# Antibody substitutions against TIC22

The target was chloroplastic protein TIC 22 (TIC22) from Pisum sativum.

Target sequence: ATLTPNHVAKSLAGTSVYTVSNSDNEFVLMSDAEGAKSIGLLCFRQEDAEAFLAQVRSRKKEFRGGAKVVPITLDQVYMLKVEGIAFRFLPDPVQIKNALELRAANRGSFDGVPVFQSDLLVVKKKNKRYCPVYFSKEDLEYELSKVSRSSKGVGVSQHIMVGSFEDVLKKMELSEKSSGWEDLVFIPPGKKHSQHMQEVIA

Starting antibody Fv, with each chain numbered sequentially: VH: EVQLVQSGAEVKKPGESLKISCKGSGYSFTKYWLGWVRQMPGKGLDWIGIIYPGDSDTRYSPSFQGQVTMSVDKSITTAYLQWNSLKASDTAMYYCARLPEYDFYGMDVWGQGTLVTVSS VL: DIQMTQSPSSLSASVGDRVTITCRASQGIGSWLAWYQQKPEKAPKSLIYAAYSLQSGVPSRFSGSGSGTDFTLTISSLQPEDFATYYCQQYKSYPYTFGQGTKLEIK

Co-folded model of the target and the binder:
């Protein structure tokens, strides 16, 4: 049996993204690049959602008084995706730069939302093992610095792997229980990450 | 296929009027803003403005406000850039380009350009 | 008006080189920056939107990064067809100003 949508959603709890809604709390949708379907834009940074709101207000008179930036958590986004709503993420540009630097220069571009993981970080909680996946490379590096005190210094950053959030979610959805993919937990960006991990470690 | 096809090159004298065109095809013309860009010989790109064919709403760069007029005829999916009295300094290549909904994708499709030459 | 300043104004490079072009906005524009390529006597071609996203059909050797005021376009391994002039454009606020351009020439 594959992982349930509720299991995947729970792994995403605590991470907020931002979008624009109308006065009826409906997402403002836009066409995808091909013009074939409607998608909701989800920004990892509030500043980017505010810029999107400005465009919405300048282009659609019906939104001038009612449209607003709203937060939504990734577990809620995931459940809406399961219900058939299409979304496009706009990642944090800092994390795009981090992702490009970790990939070999000959690859060029990075597609999707970066996520970061290290095989040096495994969190145990009451007979259960969790593999933390970070949206912020800086947060991962902070946790590695606490673990790597006993290791050779220069090699620590070489244990950071980068992937696409979208690819990781797809693999979780296709994976059976006991595959190891059920053990992922996504760590929200910022200093709440340290608190989040501390709670999981306990 | 989404295309923007512009009218042919123009040679004019100062003081003459001119209207150049940009015909859109392969997409819903009234659902996308259309922009105009000037490129003077040997120079960079200057943003003239954008027009929404659905209601003819316009936004002009301040340096072009009052210098040109953008318009559309949505029944033939065609946008226009018009001068009432050309100046030699209007000599340039003029491009149209499409802006998808809310500009998120930038100016994604460009016309081939119309060269306007104004000389005495 | 938001001023867009590109650096360098021109550069020479060889096929296979890694090339970086920068663009600075006079005030914050978030991620609302596009990059265009223009070959001689041709219309501009859209390369990148939203600071880092590739337009359809653009080779993956092109990448963009940055936010706020400082942005870069990188070509990871230069090909013969990449010799062109490159423009950035902010599209956060009217007027949607372009940078002055960066001409990339064969060394």

All structures and binding outcomes here were computed, and none was measured.

## Step 1: heavy Arg59 to Thr, light Ala50 to Tyr

Changing heavy arginine 59 to threonine and light alanine 50 to tyrosine made predicted binding far weaker. The arginine had hydrogen-bonded to the backbone of target Ser58, and the alanine had grazed target Leu90. The variant could not be placed reliably, so its contacts offered no explanation. The starting design remained the running best.

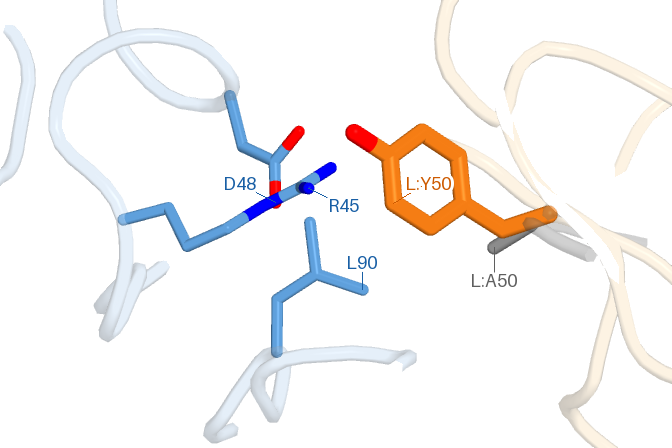
Light alanine 50 to tyrosine, with the old side chain gray, the new one orange, and target Arg45, Asp48 and Leu90 blue. Dashes in these pictures mark polar contacts in a single prediction; a bond that most other predictions lack is treated as absent in the text.

## Step 2: heavy Tyr105 to Phe, light Trp32 to Arg and Tyr49 to Val

With heavy tyrosine 105 to phenylalanine, light tryptophan 32 to arginine and light tyrosine 49 to valine, predicted affinity decreased sharply. Heavy Tyr105 had rested against target Asp32 and Ala33, light Trp32 had covered target Ala51, Phe52 and Gln55, and light Tyr49 had hydrogen-bonded to target Arg88. Any of these may have mattered, but the new binding geometry was uncertain. The set was dropped.

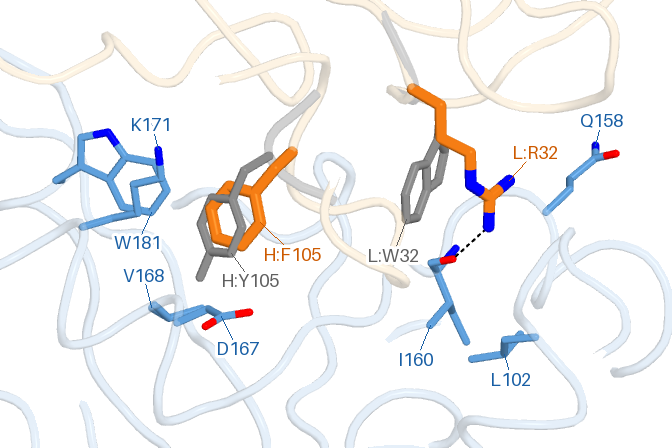
Heavy tyrosine 105 to phenylalanine and light tryptophan 32 to arginine, with the old binder overlaid on the new pose near target Ile160, Asp167 and Trp181.

## Step 3: heavy Arg59 to Lys

Heavy arginine 59 to lysine left predicted binding about the same and was not kept. Lysine lost the hydrogen bond to target Ser58 while retaining a positive charge near target Arg64, suggesting that the bond was dispensable.

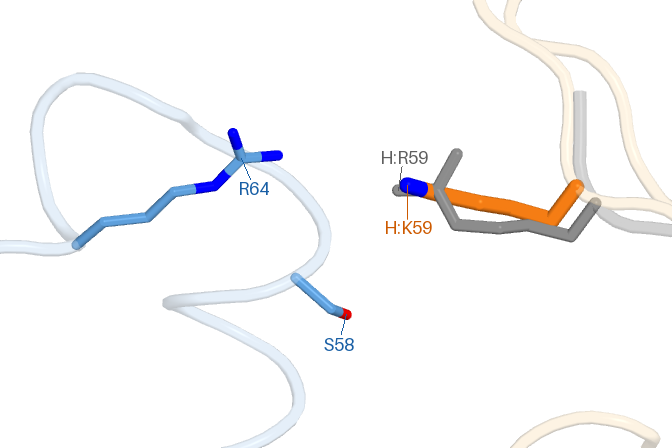
Heavy arginine 59 to lysine beside target Ser58 and Arg64.

## Step 4: heavy Pro100 to His

After heavy proline 100 to histidine, the antibody was predicted to bind more tightly and became the running best. This CDR-H3 proline had made no lasting contact. Histidine hydrogen-bonded to target Ser31 and the backbone of target Ala33, also packing against the latter, while heavy Glu101 gave up its bonds to target Ser31. The polar ring may have suited this target loop, or removing proline may have freed the antibody's backbone.

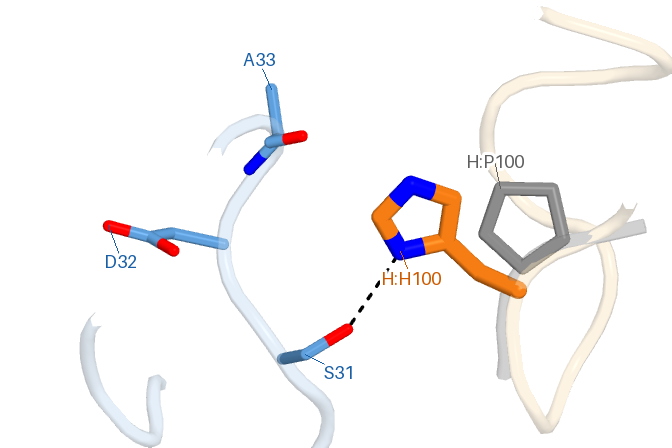
Heavy proline 100 to histidine beside target Ser31, Asp32 and Ala33.

## Step 5: light Trp32 to Gln, Tyr52 to Leu and Tyr94 to Ile

In the light chain, tryptophan 32 to glutamine, tyrosine 52 to leucine and tyrosine 94 to isoleucine had a strongly negative predicted effect and were discarded. Light Trp32 had lain against target Ala51 and Phe52, light Tyr52 against target Leu90, Pro91 and Ile96, and light Tyr94 had hydrogen-bonded to target Arg59. Smaller side chains plausibly covered the nonpolar patches less well, though no dependable complex emerged to show it.

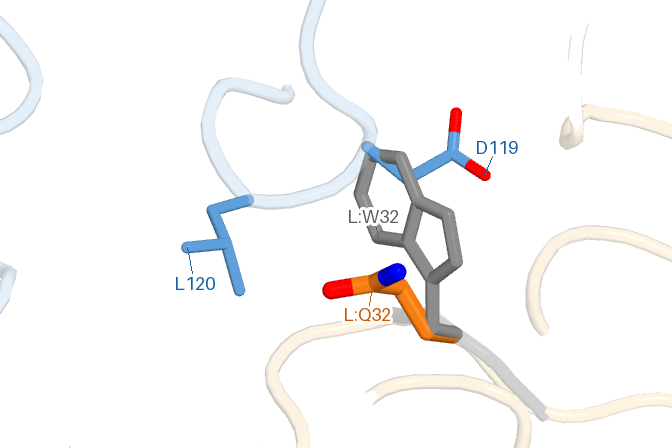
Light tryptophan 32 to glutamine, with the old binder overlaid on the new pose near target Asp119 and Leu120.

## Step 6: light Lys92 to Gln, Tyr94 to Asn and Tyr96 to Leu

Light lysine 92 to glutamine, tyrosine 94 to asparagine and tyrosine 96 to leucine gave weaker predicted binding, so the running best stood. Light Gln92 preserved a backbone hydrogen bond to target Gln55. However, light Asn94 only brushed target Arg59, and light Leu96 lost the tyrosine's bonds to target Gln55 and Arg59. Removing both tyrosines from this helix contact was a plausible cause.

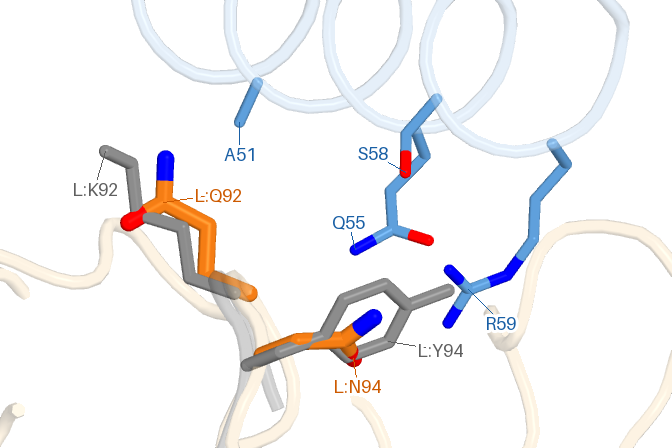
Light lysine 92 to glutamine and tyrosine 94 to asparagine near target Gln55, Ser58 and Arg59.

## Step 7: heavy Arg59 to Thr and His100 to Ser, light Ala50 to Tyr

Heavy arginine 59 to threonine, heavy histidine 100 to serine and light alanine 50 to tyrosine slightly increased predicted affinity, and all were carried forward. Both heavy positions lost their steady contacts, but heavy Glu101 regained its bond to the backbone of target Ser31. Light Tyr50 packed against target Leu90 and Asp48, hydrogen-bonding to the latter.

That packing may have helped, as may removing a positive charge near target Arg59. Two of these substitutions had fared badly in step 1, with heavy Pro100 present, so their effect apparently depended on that position.

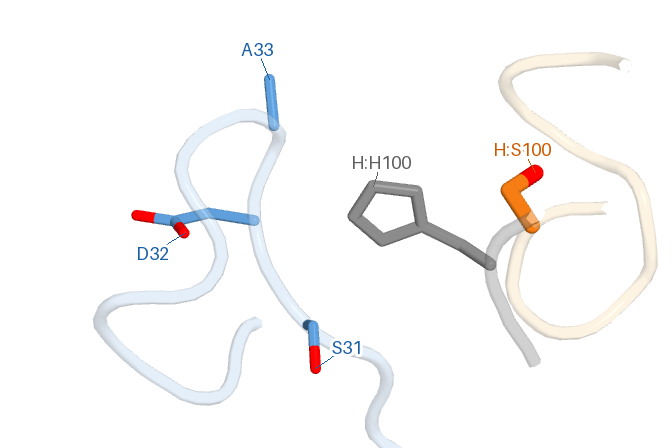
Heavy histidine 100 to serine beside target Ser31, Asp32 and Ala33.

## Step 8: heavy Tyr102 to Phe, light Lys92 to Asn and Tyr94 to Trp

Combining heavy tyrosine 102 to phenylalanine with light lysine 92 to asparagine and tyrosine 94 to tryptophan had a neutral predicted effect. Heavy Phe102 stayed among target Val28, Met30, Phe52 and Val56, trading target Gln55 and Arg59 for Phe63. Light Asn92 scarcely reached target Gln55, and light Trp94 lost the bond to target Arg59. The running best was unchanged.

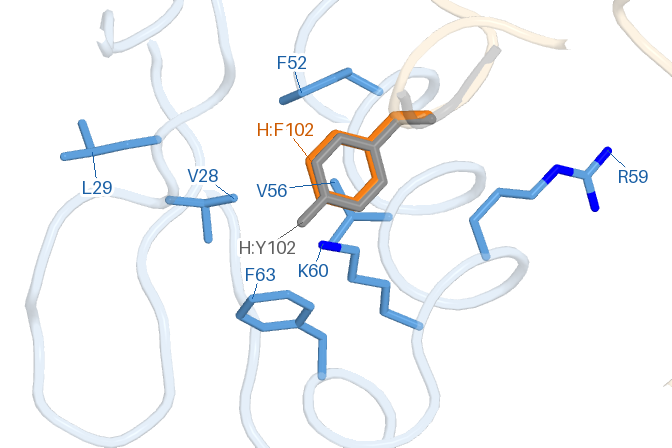
Heavy tyrosine 102 to phenylalanine among target Val28, Phe52, Val56 and Phe63.

## Step 9: heavy Tyr102 to Phe, light Ser31 to Thr and Lys92 to Asn

With heavy tyrosine 102 to phenylalanine, light serine 31 to threonine and light lysine 92 to asparagine, the design was expected to be a slightly stronger binder and became the running best. Heavy Phe102 again reached target Phe63. Light Thr31 packed against target Pro93, which serine had only skimmed, and light Asn92 made a backbone bond to target Gln55 that lysine had by then lost. Light Tyr50 let go of target Asp48. Better nonpolar packing may have contributed, but no substitution was isolated.

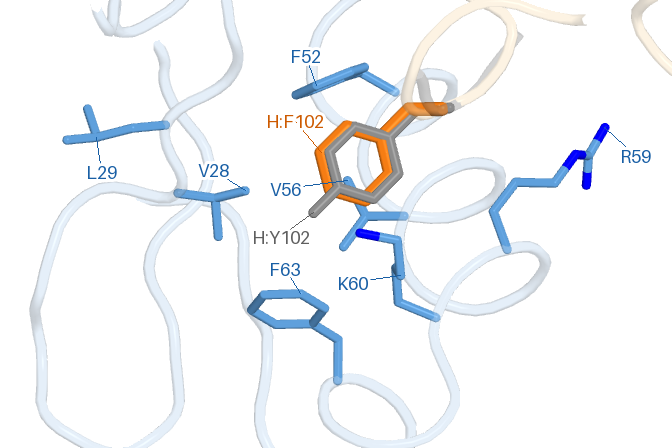
Heavy tyrosine 102 to phenylalanine with target Phe52, Val56, Lys60 and Phe63.

## Step 10: heavy Asp57 to Glu, light Ser56 to Arg and Tyr94 to Trp

Heavy aspartate 57 to glutamate, light serine 56 to arginine and light tyrosine 94 to tryptophan hardly moved predicted affinity and were set aside. In place of glancing contacts, heavy Glu57 formed a salt bridge with target Arg64, and light Arg56 formed one with target Glu34. Light Trp94 lost hold of target Arg59. The new charge pairs may have only repaid the cost of shedding water.

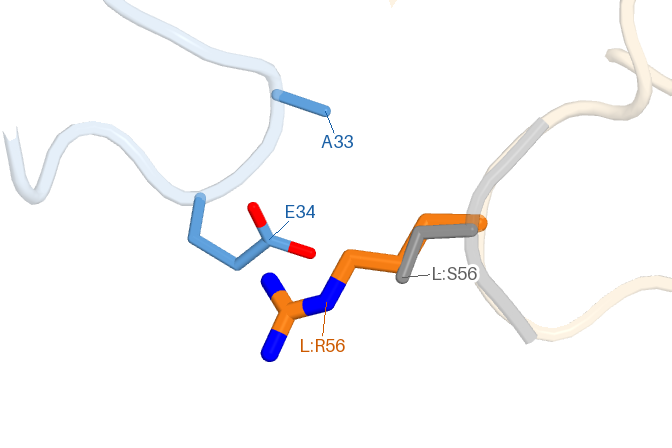
Light serine 56 to arginine beside target Ala33 and Glu34.

## Step 11: light Thr31 to Val

Light threonine 31 to valine produced similar predicted binding, and threonine stayed. Both packed against target Pro93, suggesting that this contact needed no hydroxyl. Elsewhere, the salt bridge from heavy Glu101 to target Lys60 disappeared without an evident net cost.

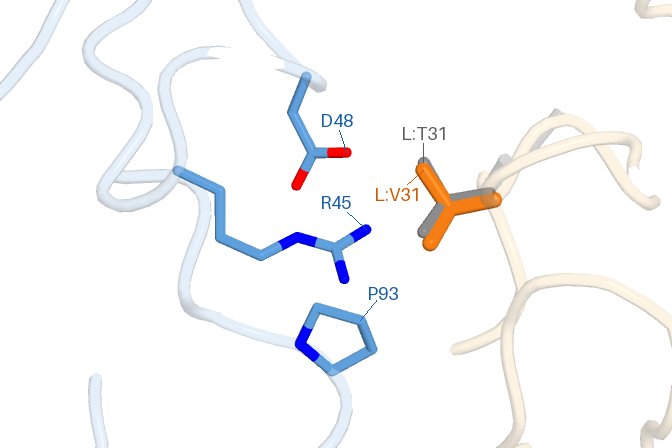
Light threonine 31 to valine near target Arg45, Asp48 and Pro93.

## Step 12: light Tyr94 to Trp

On its own, light tyrosine 94 to tryptophan left predicted affinity essentially level and was not adopted. The hydrogen bond and packing with target Arg59 vanished, while heavy Phe104 gained contact with target Arg88 and heavy Tyr105 bonded to the backbone of target Ser31. Either these gains compensated, or light Tyr94 contributed little.

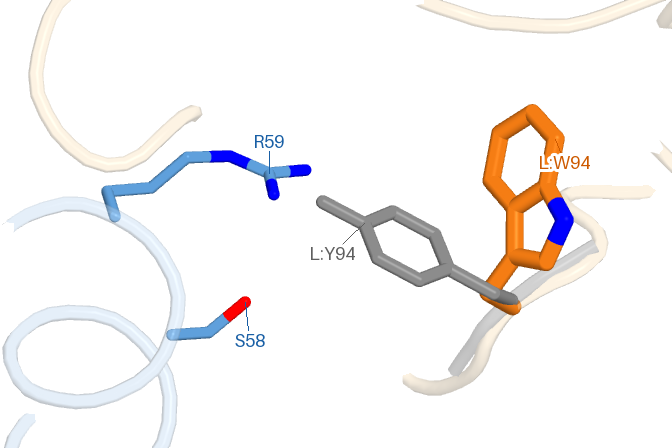
Light tyrosine 94 to tryptophan beside target Ser58 and Arg59.

## Step 13: light Gln55 to His

Light glutamine 55 to histidine made no appreciable difference to predicted binding, so glutamine remained. Neither residue held a steady target contact. New hydrogen bonds from heavy Lys31 to target Ser31 and from light Ser56 to target Glu34 brought no clear benefit.

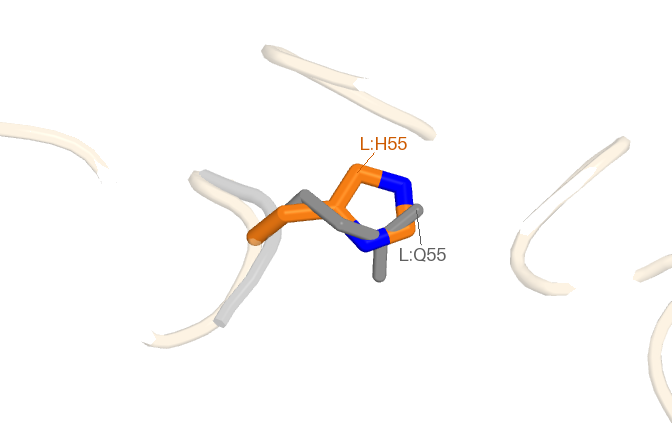
Light glutamine 55 to histidine, with no target residue close enough to draw.

## Step 14: heavy Phe102 to Tyr, light Gly28 to Ser

After heavy phenylalanine 102 to tyrosine and light glycine 28 to serine, the antibody was predicted to bind about as tightly as before, and neither was kept. Tyrosine occupied the same patch, exchanging target Phe63 for Arg59, and light position 28 still had no steady contact. The patch appeared to accept either ring.

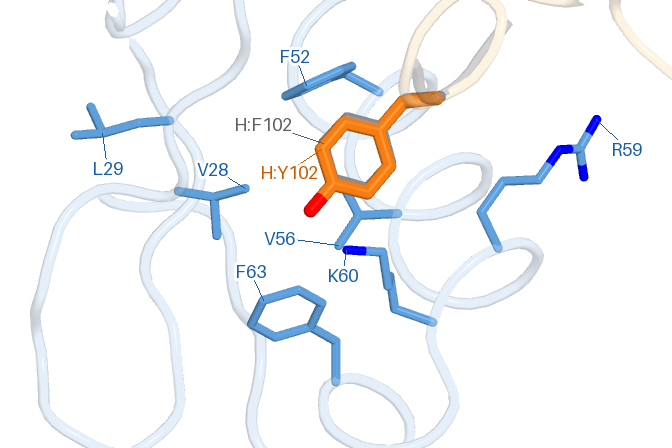
Heavy phenylalanine 102 to tyrosine among target Val28, Phe52, Arg59 and Phe63.

## The final design

The overall best came from step 9 and was predicted to bind far more tightly than the start. It carried heavy Thr59, Ser100 and Phe102, with light Thr31, Tyr50 and Asn92.

Final sequence: VH: EVQLVQSGAEVKKPGESLKISCKGSGYSFTKYWLGWVRQMPGKGLDWIGIIYPGDSDTTYSPSFQGQVTMSVDKSITTAYLQWNSLKASDTAMYYCARLSEFDFYGMDVWGQGTLVTVSS VL: DIQMTQSPSSLSASVGDRVTITCRASQGIGTWLAWYQQKPEKAPKSLIYYAYSLQSGVPSRFSGSGSGTDFTLTISSLQPEDFATYYCQQYNSYPYTFGQGTKLEIK

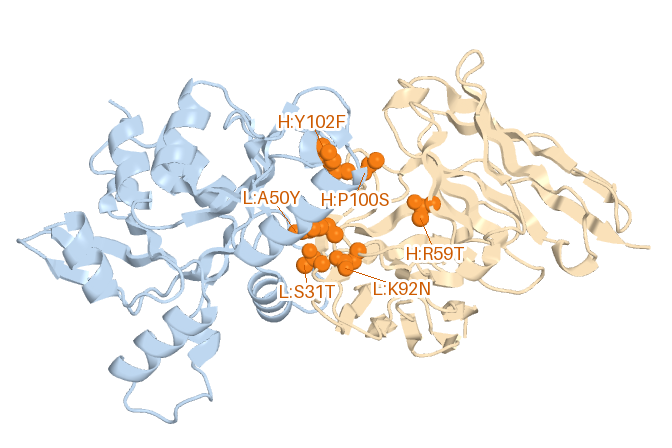
The whole final complex, with the target pale blue, the binder pale orange and side chains that differ from the start as orange spheres.

## What TIC22 wants from a binder

The predictions favored aromatic rings on the target's nonpolar patches: phenylalanine or tyrosine at heavy 102 against target Val28, Met30, Phe52 and Val56, light Trp32 against target Ala51 and Phe52, and light Tyr50 and Tyr52 around target Leu90, Pro91 and Ile96. Threonine or valine at light 31 suited target Pro93. At heavy 100, histidine outperformed proline, and serine served in combination with other substitutions.

Heavy Phe104 packed against target Met30, Leu41 and Leu90, while acidic heavy Glu101 and Asp103 paired with target Lys60 and Arg59, though these positions were never varied.

The predictions argued against replacing several interface aromatics at once, as in the sets involving light Trp32 or Tyr96, and against pairing heavy Thr59 with light Tyr50 while heavy Pro100 remained. Extra salt bridges or hydrogen bonds did not reliably strengthen predicted binding.